# A helical minibinder on a Bradyrhizobium HEAT repeat protein

The starting design was a 94-residue minibinder that rested its second and third helices against a HEAT repeat domain-containing protein from Bradyrhizobium.

Target: MGKLNDADERVRCSALHTLACDRCKEGACKPEEGEVLPKAIRLLARDPDAHVRAMAIEVVGQFVHTNALAAAAVSAAQQDDENSTVRKKAGWYVPGGPIYRRTKPRLGTIGAEQSR

Starting binder: SLGENLENFTIEDAAAINKALVKYAPEEVQGVFMTAVKINEGKATEEGFKNFSKKQKREAIKALEKIIEKAELPEKVEKILRFAIKIIKKVLAQ

Backbone model:
């Protein structure tokens, strides 16, 4: 977590990649949403390095089905990020996007329907 | 209207809130705000605040009030923040 504040963008990007890794989800301590998501949203909104912002989308995207602020953060990146690669990647995770649709929770589990 | 009912919380409203929180508030305030929204939606209980002290909750209220004062938010978004403050105050008033 402290590596998310490192001066070197490669260190910040690597730290985000570790947080986004599927292999780390259940067999180990899962990162708390309340700690991880705020940090990832801030990096997506403010990090000067486009690669860091793109990796932040991977982390934020884990929460887009269950947290309206996560969905909004990727939607804002799709619309507003100055980097076209970041905008394109964000589009995969926004509601209605291809990754969003493929990762939608099983029927009747949490989701946009209950929160709209 | 929307300020009293977070069920009408649109993606655009959430985006404006994210921008204000990122610009003016510590990340802990975002966590407290997210918890209040989830409690209102019935998706969390008071245990959702387990990682936040009473002091942190009070500081979140002050930070959110300051955002309302400084950020010049749309009236609809301002009402959402005031509603979240109301939830946090209710939890503190136990």
């Amino acid at each position: 977590m402290g590596k998310l504040n490192d001066a070197d963008e490669r260190v910040r990007c690597s730290a985000l990649h570790t947080l986004a890794c599927d292999r780390c989800k259940e067999g180990a301590c899962k990162p708390e949403e309340g700690e991880v998501l705020p940090k990832a949203i801030r990096l997506l909104a403010r990090d000067p390095d486009a690669h860091v912002r793109a990796m932040a989308i991977e982390v934020v995207g884990q929460f887009v089905h269950t947290n309206a602020l996560a969905a909004a953060a990727v939607s804002a990146a799709q619309q507003d990020d100055e980097n076209s690669t970041v905008r394109k990647k964000a589009g995969w995770y926004v509601p209605g996007g291809p990754i969003y649709r493929r990762t939608k929770p099983r029927l009747g589990t949490i989701g946009a329907e209950q929160s709209r | 209207s929307l300020g009293e009912n977070l069920e009408n919380f649109t993606i655009e409203d959430a985006a404006a809130i994210n921008k204000a929180l990122v610009k003016y508030a510590p990340e802990e305030v975002q966590g407290v705000f997210m918890t209040a929204v989830k409690i209102n939606e019935g998706k969390a209980t008071e245990e959702g605040f387990k990682n936040f002290s009473k002091k942190q909750k009070r500081e979140a209220i002050k930070a959110l009030e300051k955002i309302i004062e400084k950020a010049e938010l749309p009236e609809k978004v301002e009402k959402i923040l005031r509603f979240a403050i109301k939830i946090i105050k209710k939890v503190l008033a136990q």

The binder's F9, I17, N18, F33 and M34 gathered around target L69. Its L21, V22 and Q30 met target R42, while its E27 and K38 formed salt bridges with target K39 and E33, respectively. All structures and rankings here were computed, and none was tested by experiment. Substitutions were always made in the binder, on the running best.

## Around the target's R42 and P38

Round 1 combined L21E and K23H. The backbone of L21 had hydrogen-bonded to target R42, and K23 had only grazed target R46. The variant ranked far worse and could not be placed reliably on the target. Putting a charge where leucine may have supported the fold is a plausible cause, but the two substitutions were not separated.

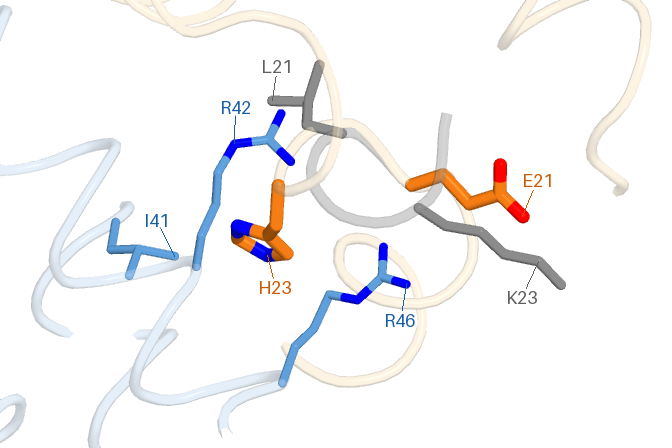
L21E and K23H laid onto the earlier pose near target I41, R42 and R46, with old side chains gray, new ones orange and target residues blue. Here and below, any dashes link polar atoms that lie close in one sampled model; the text goes by what most predictions agree on, which may be fewer bonds.

Round 2 tried V22L, where valine had lain against target R42, A45 and R46 and made backbone hydrogen bonds to both arginines. It ranked better and became the running best. Leucine kept the R42 packing and the bond to R46, while binder E27 gained a salt bridge to R42 and binder Q30 lost its hydrogen bond there. The longer hydrocarbon may have fitted the arginine's aliphatic stem better.

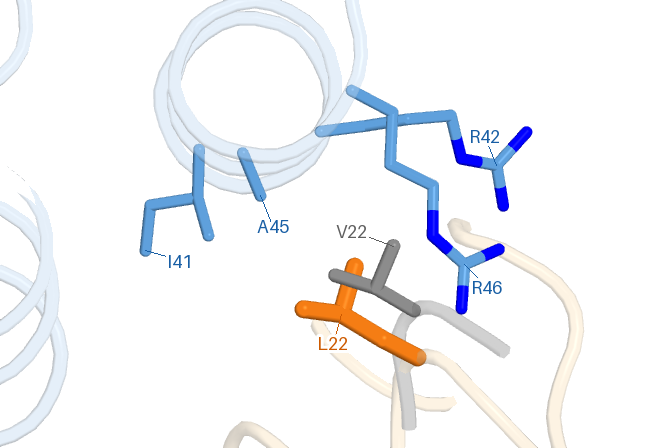
V22L beside target I41, R42, A45 and R46.

In round 3, Q30M replaced a glutamine that now just rested on target P38. This ranked better and was carried forward. Methionine reached target I41 and L69 as well as P38, suggesting that a flexible nonpolar chain suited this hydrophobic patch better than an amide.

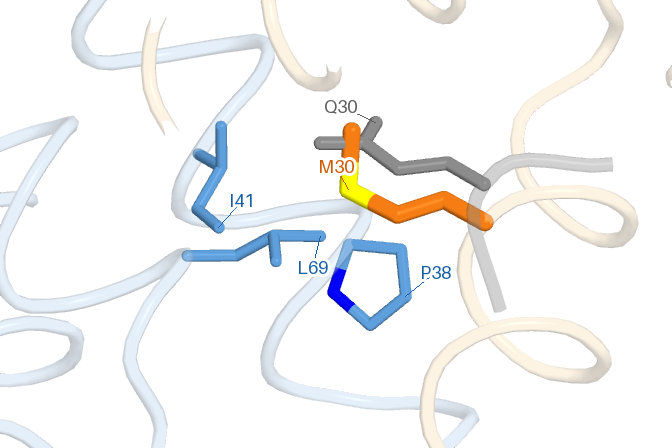
Q30M with target P38, I41 and L69.

Next door, binder G31 skimmed target G34 and P38. Round 4 made it G31Q, and the design ranked worse. Glutamine pressed on P38, but the binder lost the E27 bridge to target R42 and the M30 contact with target L69. A side chain here probably wedged the helices apart.

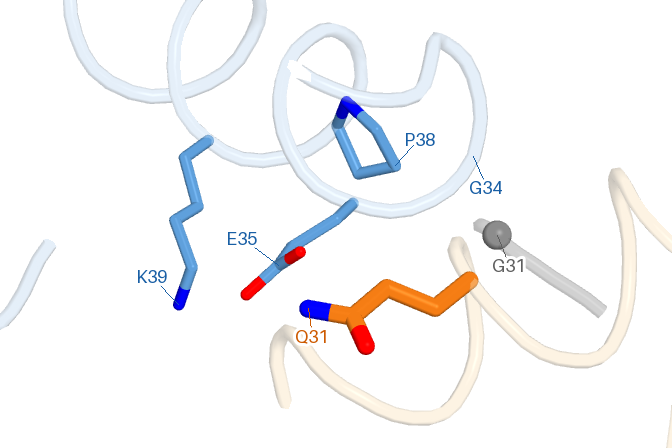
G31Q facing target G34, E35, P38 and K39.

## Between the target's L69 and R46

Round 5 introduced I17T at an isoleucine that by now only brushed target L69. The result ranked worse. Threonine did pack against L69, and binder K38 against target E33, but binder M30 slipped off L69. A smaller, more polar residue may have given this nonpolar cluster less support.

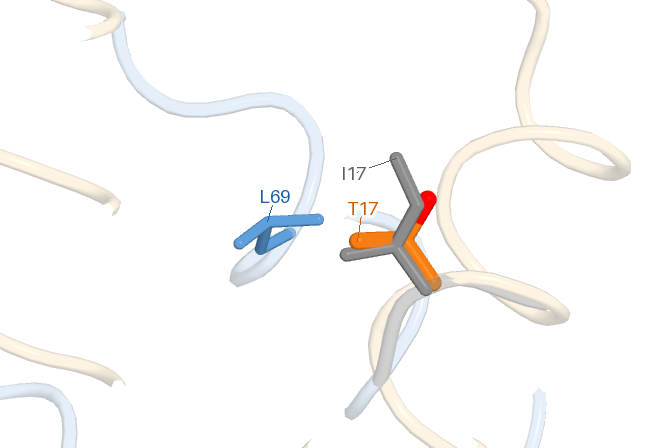
I17T next to target L69.

P26S, in round 6, altered a loop proline with no lasting target contact. The ranking hardly moved, and the running best stayed. Serine was equally uninvolved, though binder L22 picked up target I41 and binder E27 picked up target P38. M30 left L69 here too, so that loss alone need not lower a design.

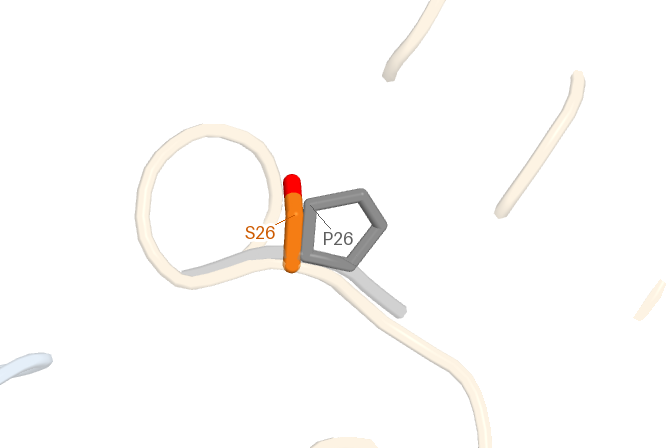
P26S, with no target residue near enough to draw.

Round 7 returned to the glycine lying lightly against target G34 and P38, with G31N. This variant ranked far worse. Asparagine packed on P38, and the backbone of binder A25 gained a hydrogen bond to target R42. Crowding again seemed likely, although the contacts did not explain why asparagine cost more than glutamine.

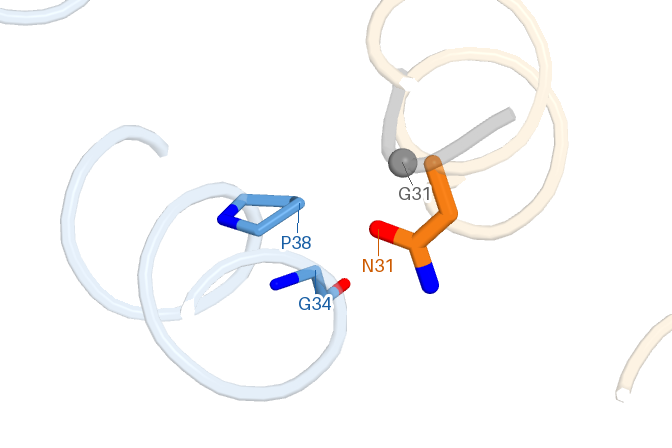
G31N opposite target G34 and P38.

Round 8 swapped the leucine lying on target R42 for its isomer, L22I. The two ranked about level, so leucine remained. Isoleucine packed on target R46, and both its backbone and that of binder A25 hydrogen-bonded to R42. Either branched chain of this size apparently served.

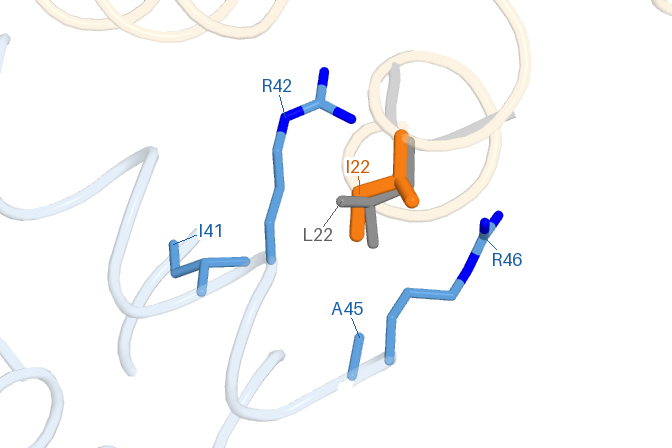
L22I among target I41, R42, A45 and R46.

With L22H, round 9 put a ring in place of that same leucine on target R42. The design ranked worse. Histidine lay against target I41 and A45, with a backbone hydrogen bond to R46, but no longer packed on R42. A flat, polar ring was probably a poorer match than a branched hydrocarbon.

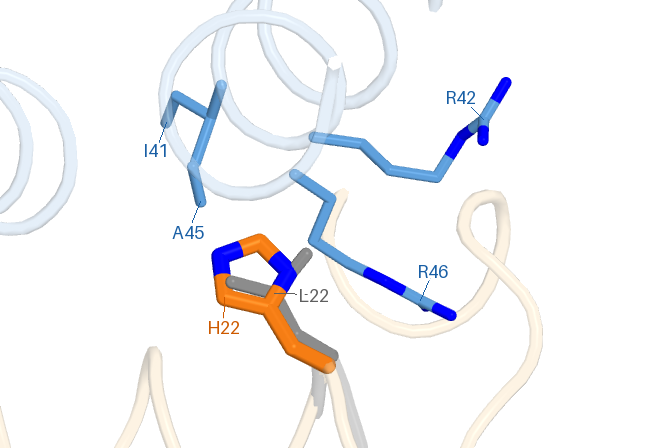
H22 from the L22H substitution, with target I41, R42, A45 and R46.

Round 10 paired F9M with E41Q. The loop phenylalanine had touched target A68 and L69, whereas binder E41 had no steady partner. Together they ranked better, and both entered the running best. Methionine kept only A68, and glutamine stayed clear of the target. The contacts offered no clear reason for the gain, and neither substitution could be credited alone.

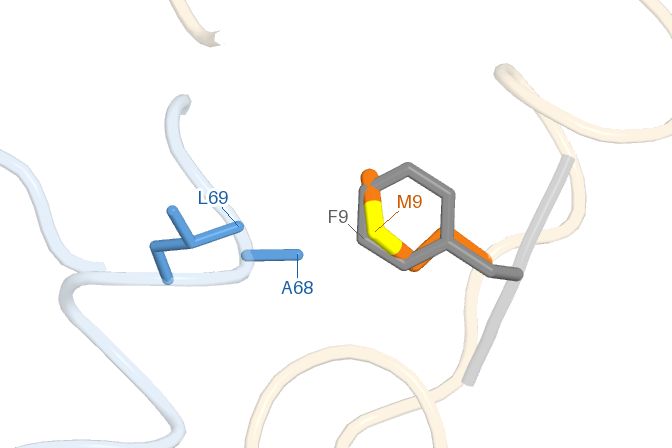
F9M near target A68 and L69.

Round 11 tested L22Y, again replacing the leucine packed on target R42. Tyrosine ranked worse. Like histidine, it moved onto target I41 and A45 and bonded to R46 through its backbone, which strengthened the inference that rigid rings fitted poorly here.

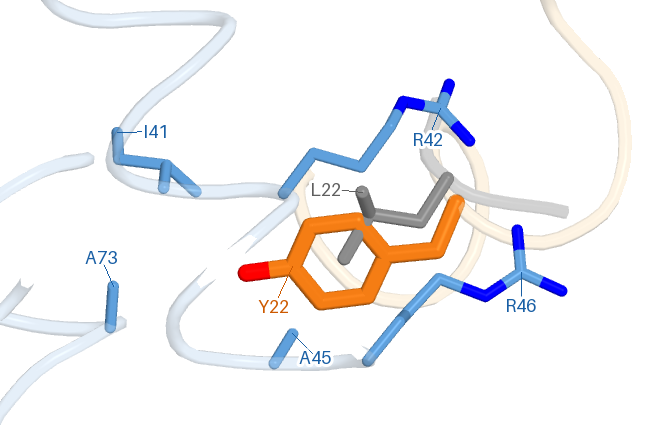
L22Y with target I41, R42, A45, R46 and A73.

## Along the binder's third helix

Round 12 brought L22M together with M34S. L22 had leaned on target R42, and M34 had spanned target L37, P38 and L69. The pair ranked far worse. M22 touched target A45 and made a backbone bond to R46, while S34 scarcely reached target N67 and L69. A salt bridge also appeared between binder K50 and target E32. Emptying the hydrophobic space at position 34 was the likelier cause, though it was not isolated.

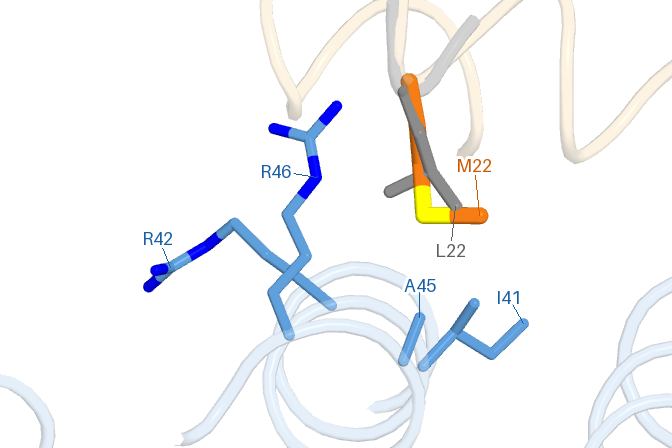
L22M beside target I41, R42, A45 and R46.

In round 13, M30R and G31L changed the methionine covering target P38, I41 and L69 and the glycine just meeting target G34 and P38. The design ranked far worse. The binder shifted, neither new residue held a target contact, and its M9, I11 and M34 came away from target A68, A72 and P38, respectively. Charge on the nonpolar patch, bulk at position 31, or both could have displaced it.

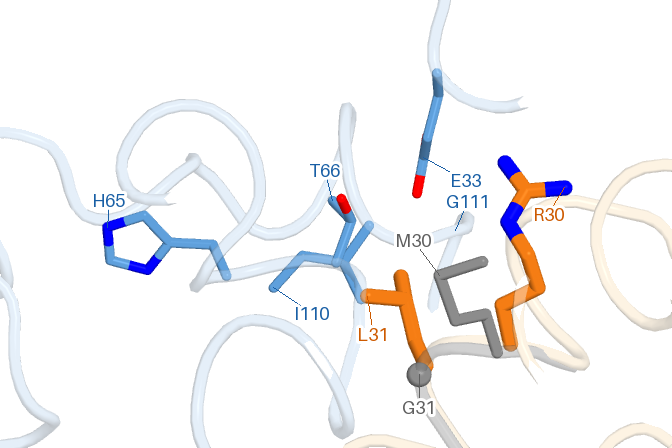
M30R and G31L, with the old binder laid onto the new pose, near target E33, H65, T66, I110 and G111.

Round 14 combined M9W and K38R. M9 had sat on target A68, while K38 had bridged to target E33 and hydrogen-bonded to the backbone of target T66. These substitutions ranked far worse. Tryptophan touched A68 and L69, and arginine packed on E33 and kept the bridge, but lacked the T66 bond. That loss or the bulky indole may have been responsible.

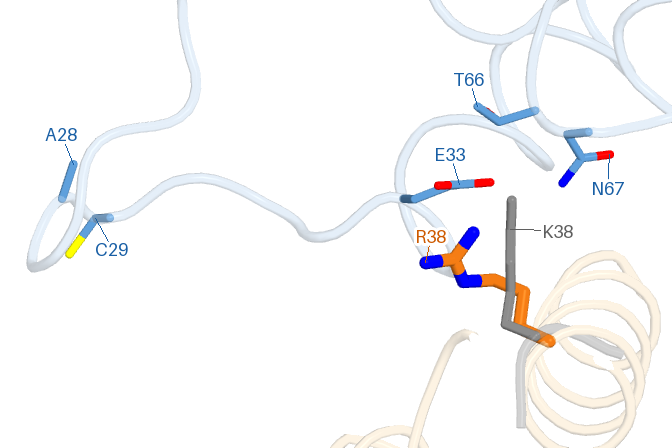
K38R with target A28, C29, E33, T66 and N67.

## The loops and the rim

Round 15 made N51A in a binder loop that glanced off target P31 and E35. The ranking was essentially unchanged, and the substitution was not kept. Alanine settled against E35, a peripheral contact that seemed to count for little.

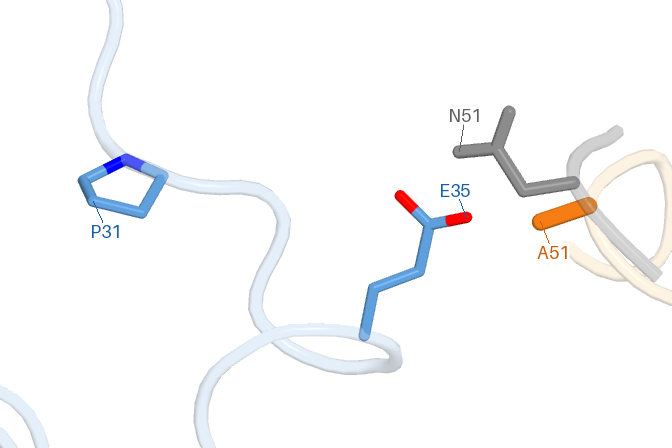
N51A near target P31 and E35.

A44G, in round 16, removed a methyl group from a loop residue with no stable target contact. It ranked about the same and was left behind. Glycine found no partner either, consistent with a position outside the interface.

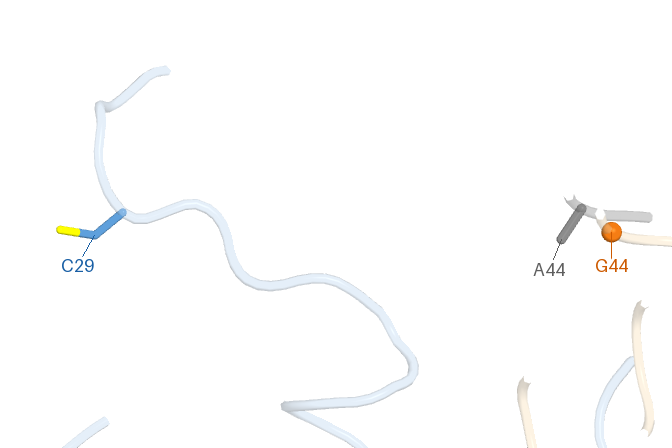
A44G with target C29.

Round 17 enlarged a loop alanine that lacked a steady target partner, through A25Y. It also tied with the running best, which stood. The Y25 backbone hydrogen-bonded to target R42, and binder L22 and E27 added packing on target I41 and P38, respectively. The ring itself apparently found nothing to hold.

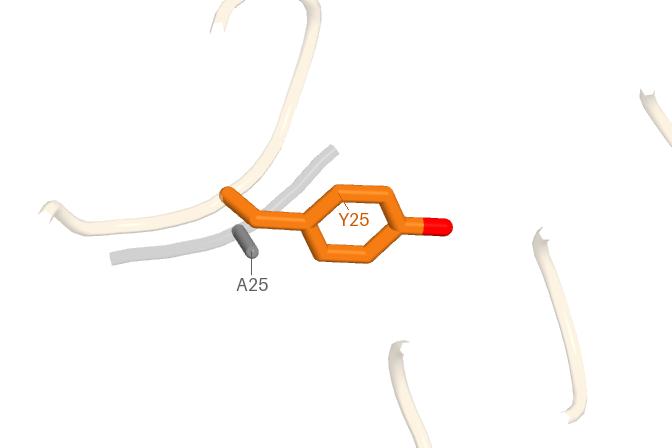
A25Y, with no target residue close enough to show.

Round 18 tried N51R at the asparagine that lightly touched target P31 and E35. Its rank was little different, so asparagine stayed. Arginine lay against target E32 and formed a salt bridge with E35. Such an exposed ion pair probably gained little over contact with water.

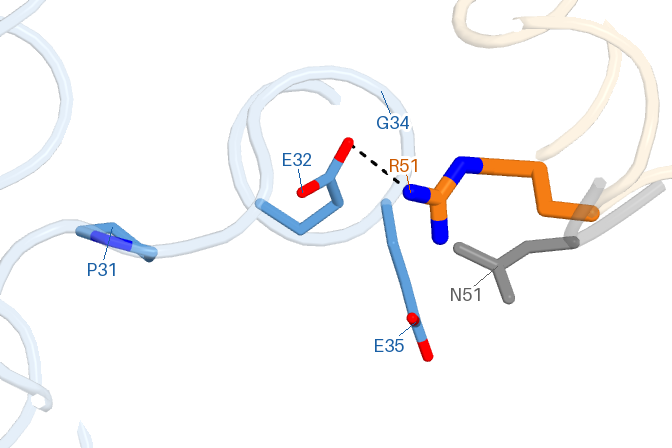
N51R among target P31, E32, G34 and E35.

In round 19, A14L replaced an alanine tucked against target A68 and L69. The variant ranked worse. Leucine retained only A68, and binder M9 and M30 lost A68 and L69, respectively, although binder I11 reached target S75 and P95 and binder K38 reached target N67. The larger side chain probably levered the binder away from its seat around L69.

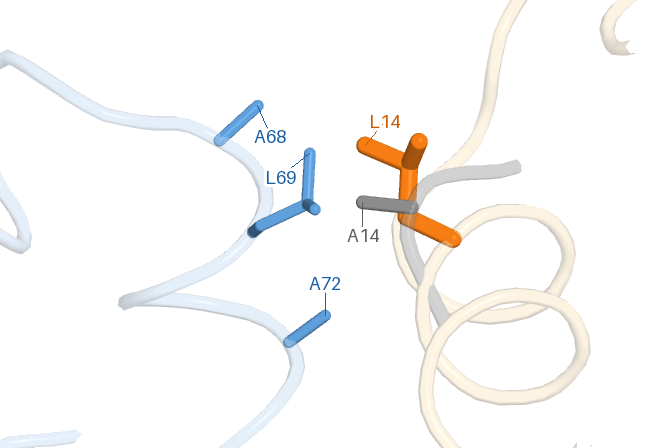
A14L against target A68, L69 and A72.

## What the target favors

The best design overall came from round 10 and carried V22L, Q30M, F9M and E41Q. It ranked far better than the start, with a confidently predicted interface.

Final binder: SLGENLENMTIEDAAAINKALLKYAPEEVMGVFMTAVKINQGKATEEGFKNFSKKQKREAIKALEKIIEKAELPEKVEKILRFAIKIIKKVLAQ

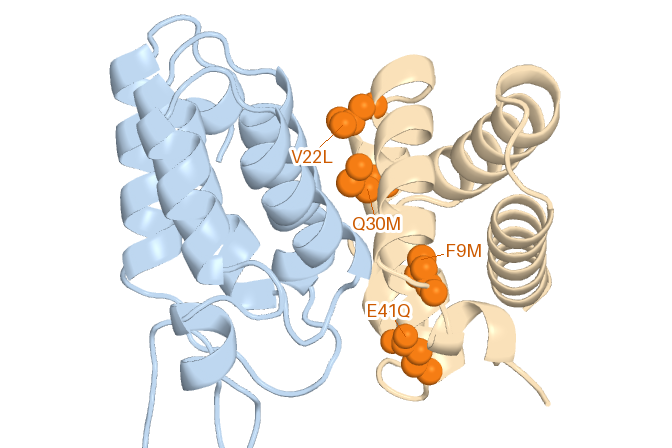
The final complex, with the target pale blue, the binder pale orange and side chains that differ from the start as orange spheres.

The predictions favored a nonpolar center over target L37, P38, I41 and L69, supplied by binder M30, F33 and M34, with N18 hydrogen-bonding to the L69 backbone. Binder M9 and I11 extended the packing to target A68, A71 and A72, and leucine or isoleucine suited position 22 beside the target's arginines. Complementary charges flanked this center, with binder E27 meeting target K39 and R42, and binder K38 meeting target E33 and the T66 backbone.

Close approaches favored small residues, alanine at binder position 14 and glycine at 31. The predictions argued against bulk at those sites, rings at 22 and threonine at 17. Charge at 21 or 30, serine at 34, tryptophan at 9 and arginine at 38 were also suspect, though each appeared only alongside another substitution. Binder loop positions 25, 26, 44 and 51 tolerated the changes tried but offered no predicted gain.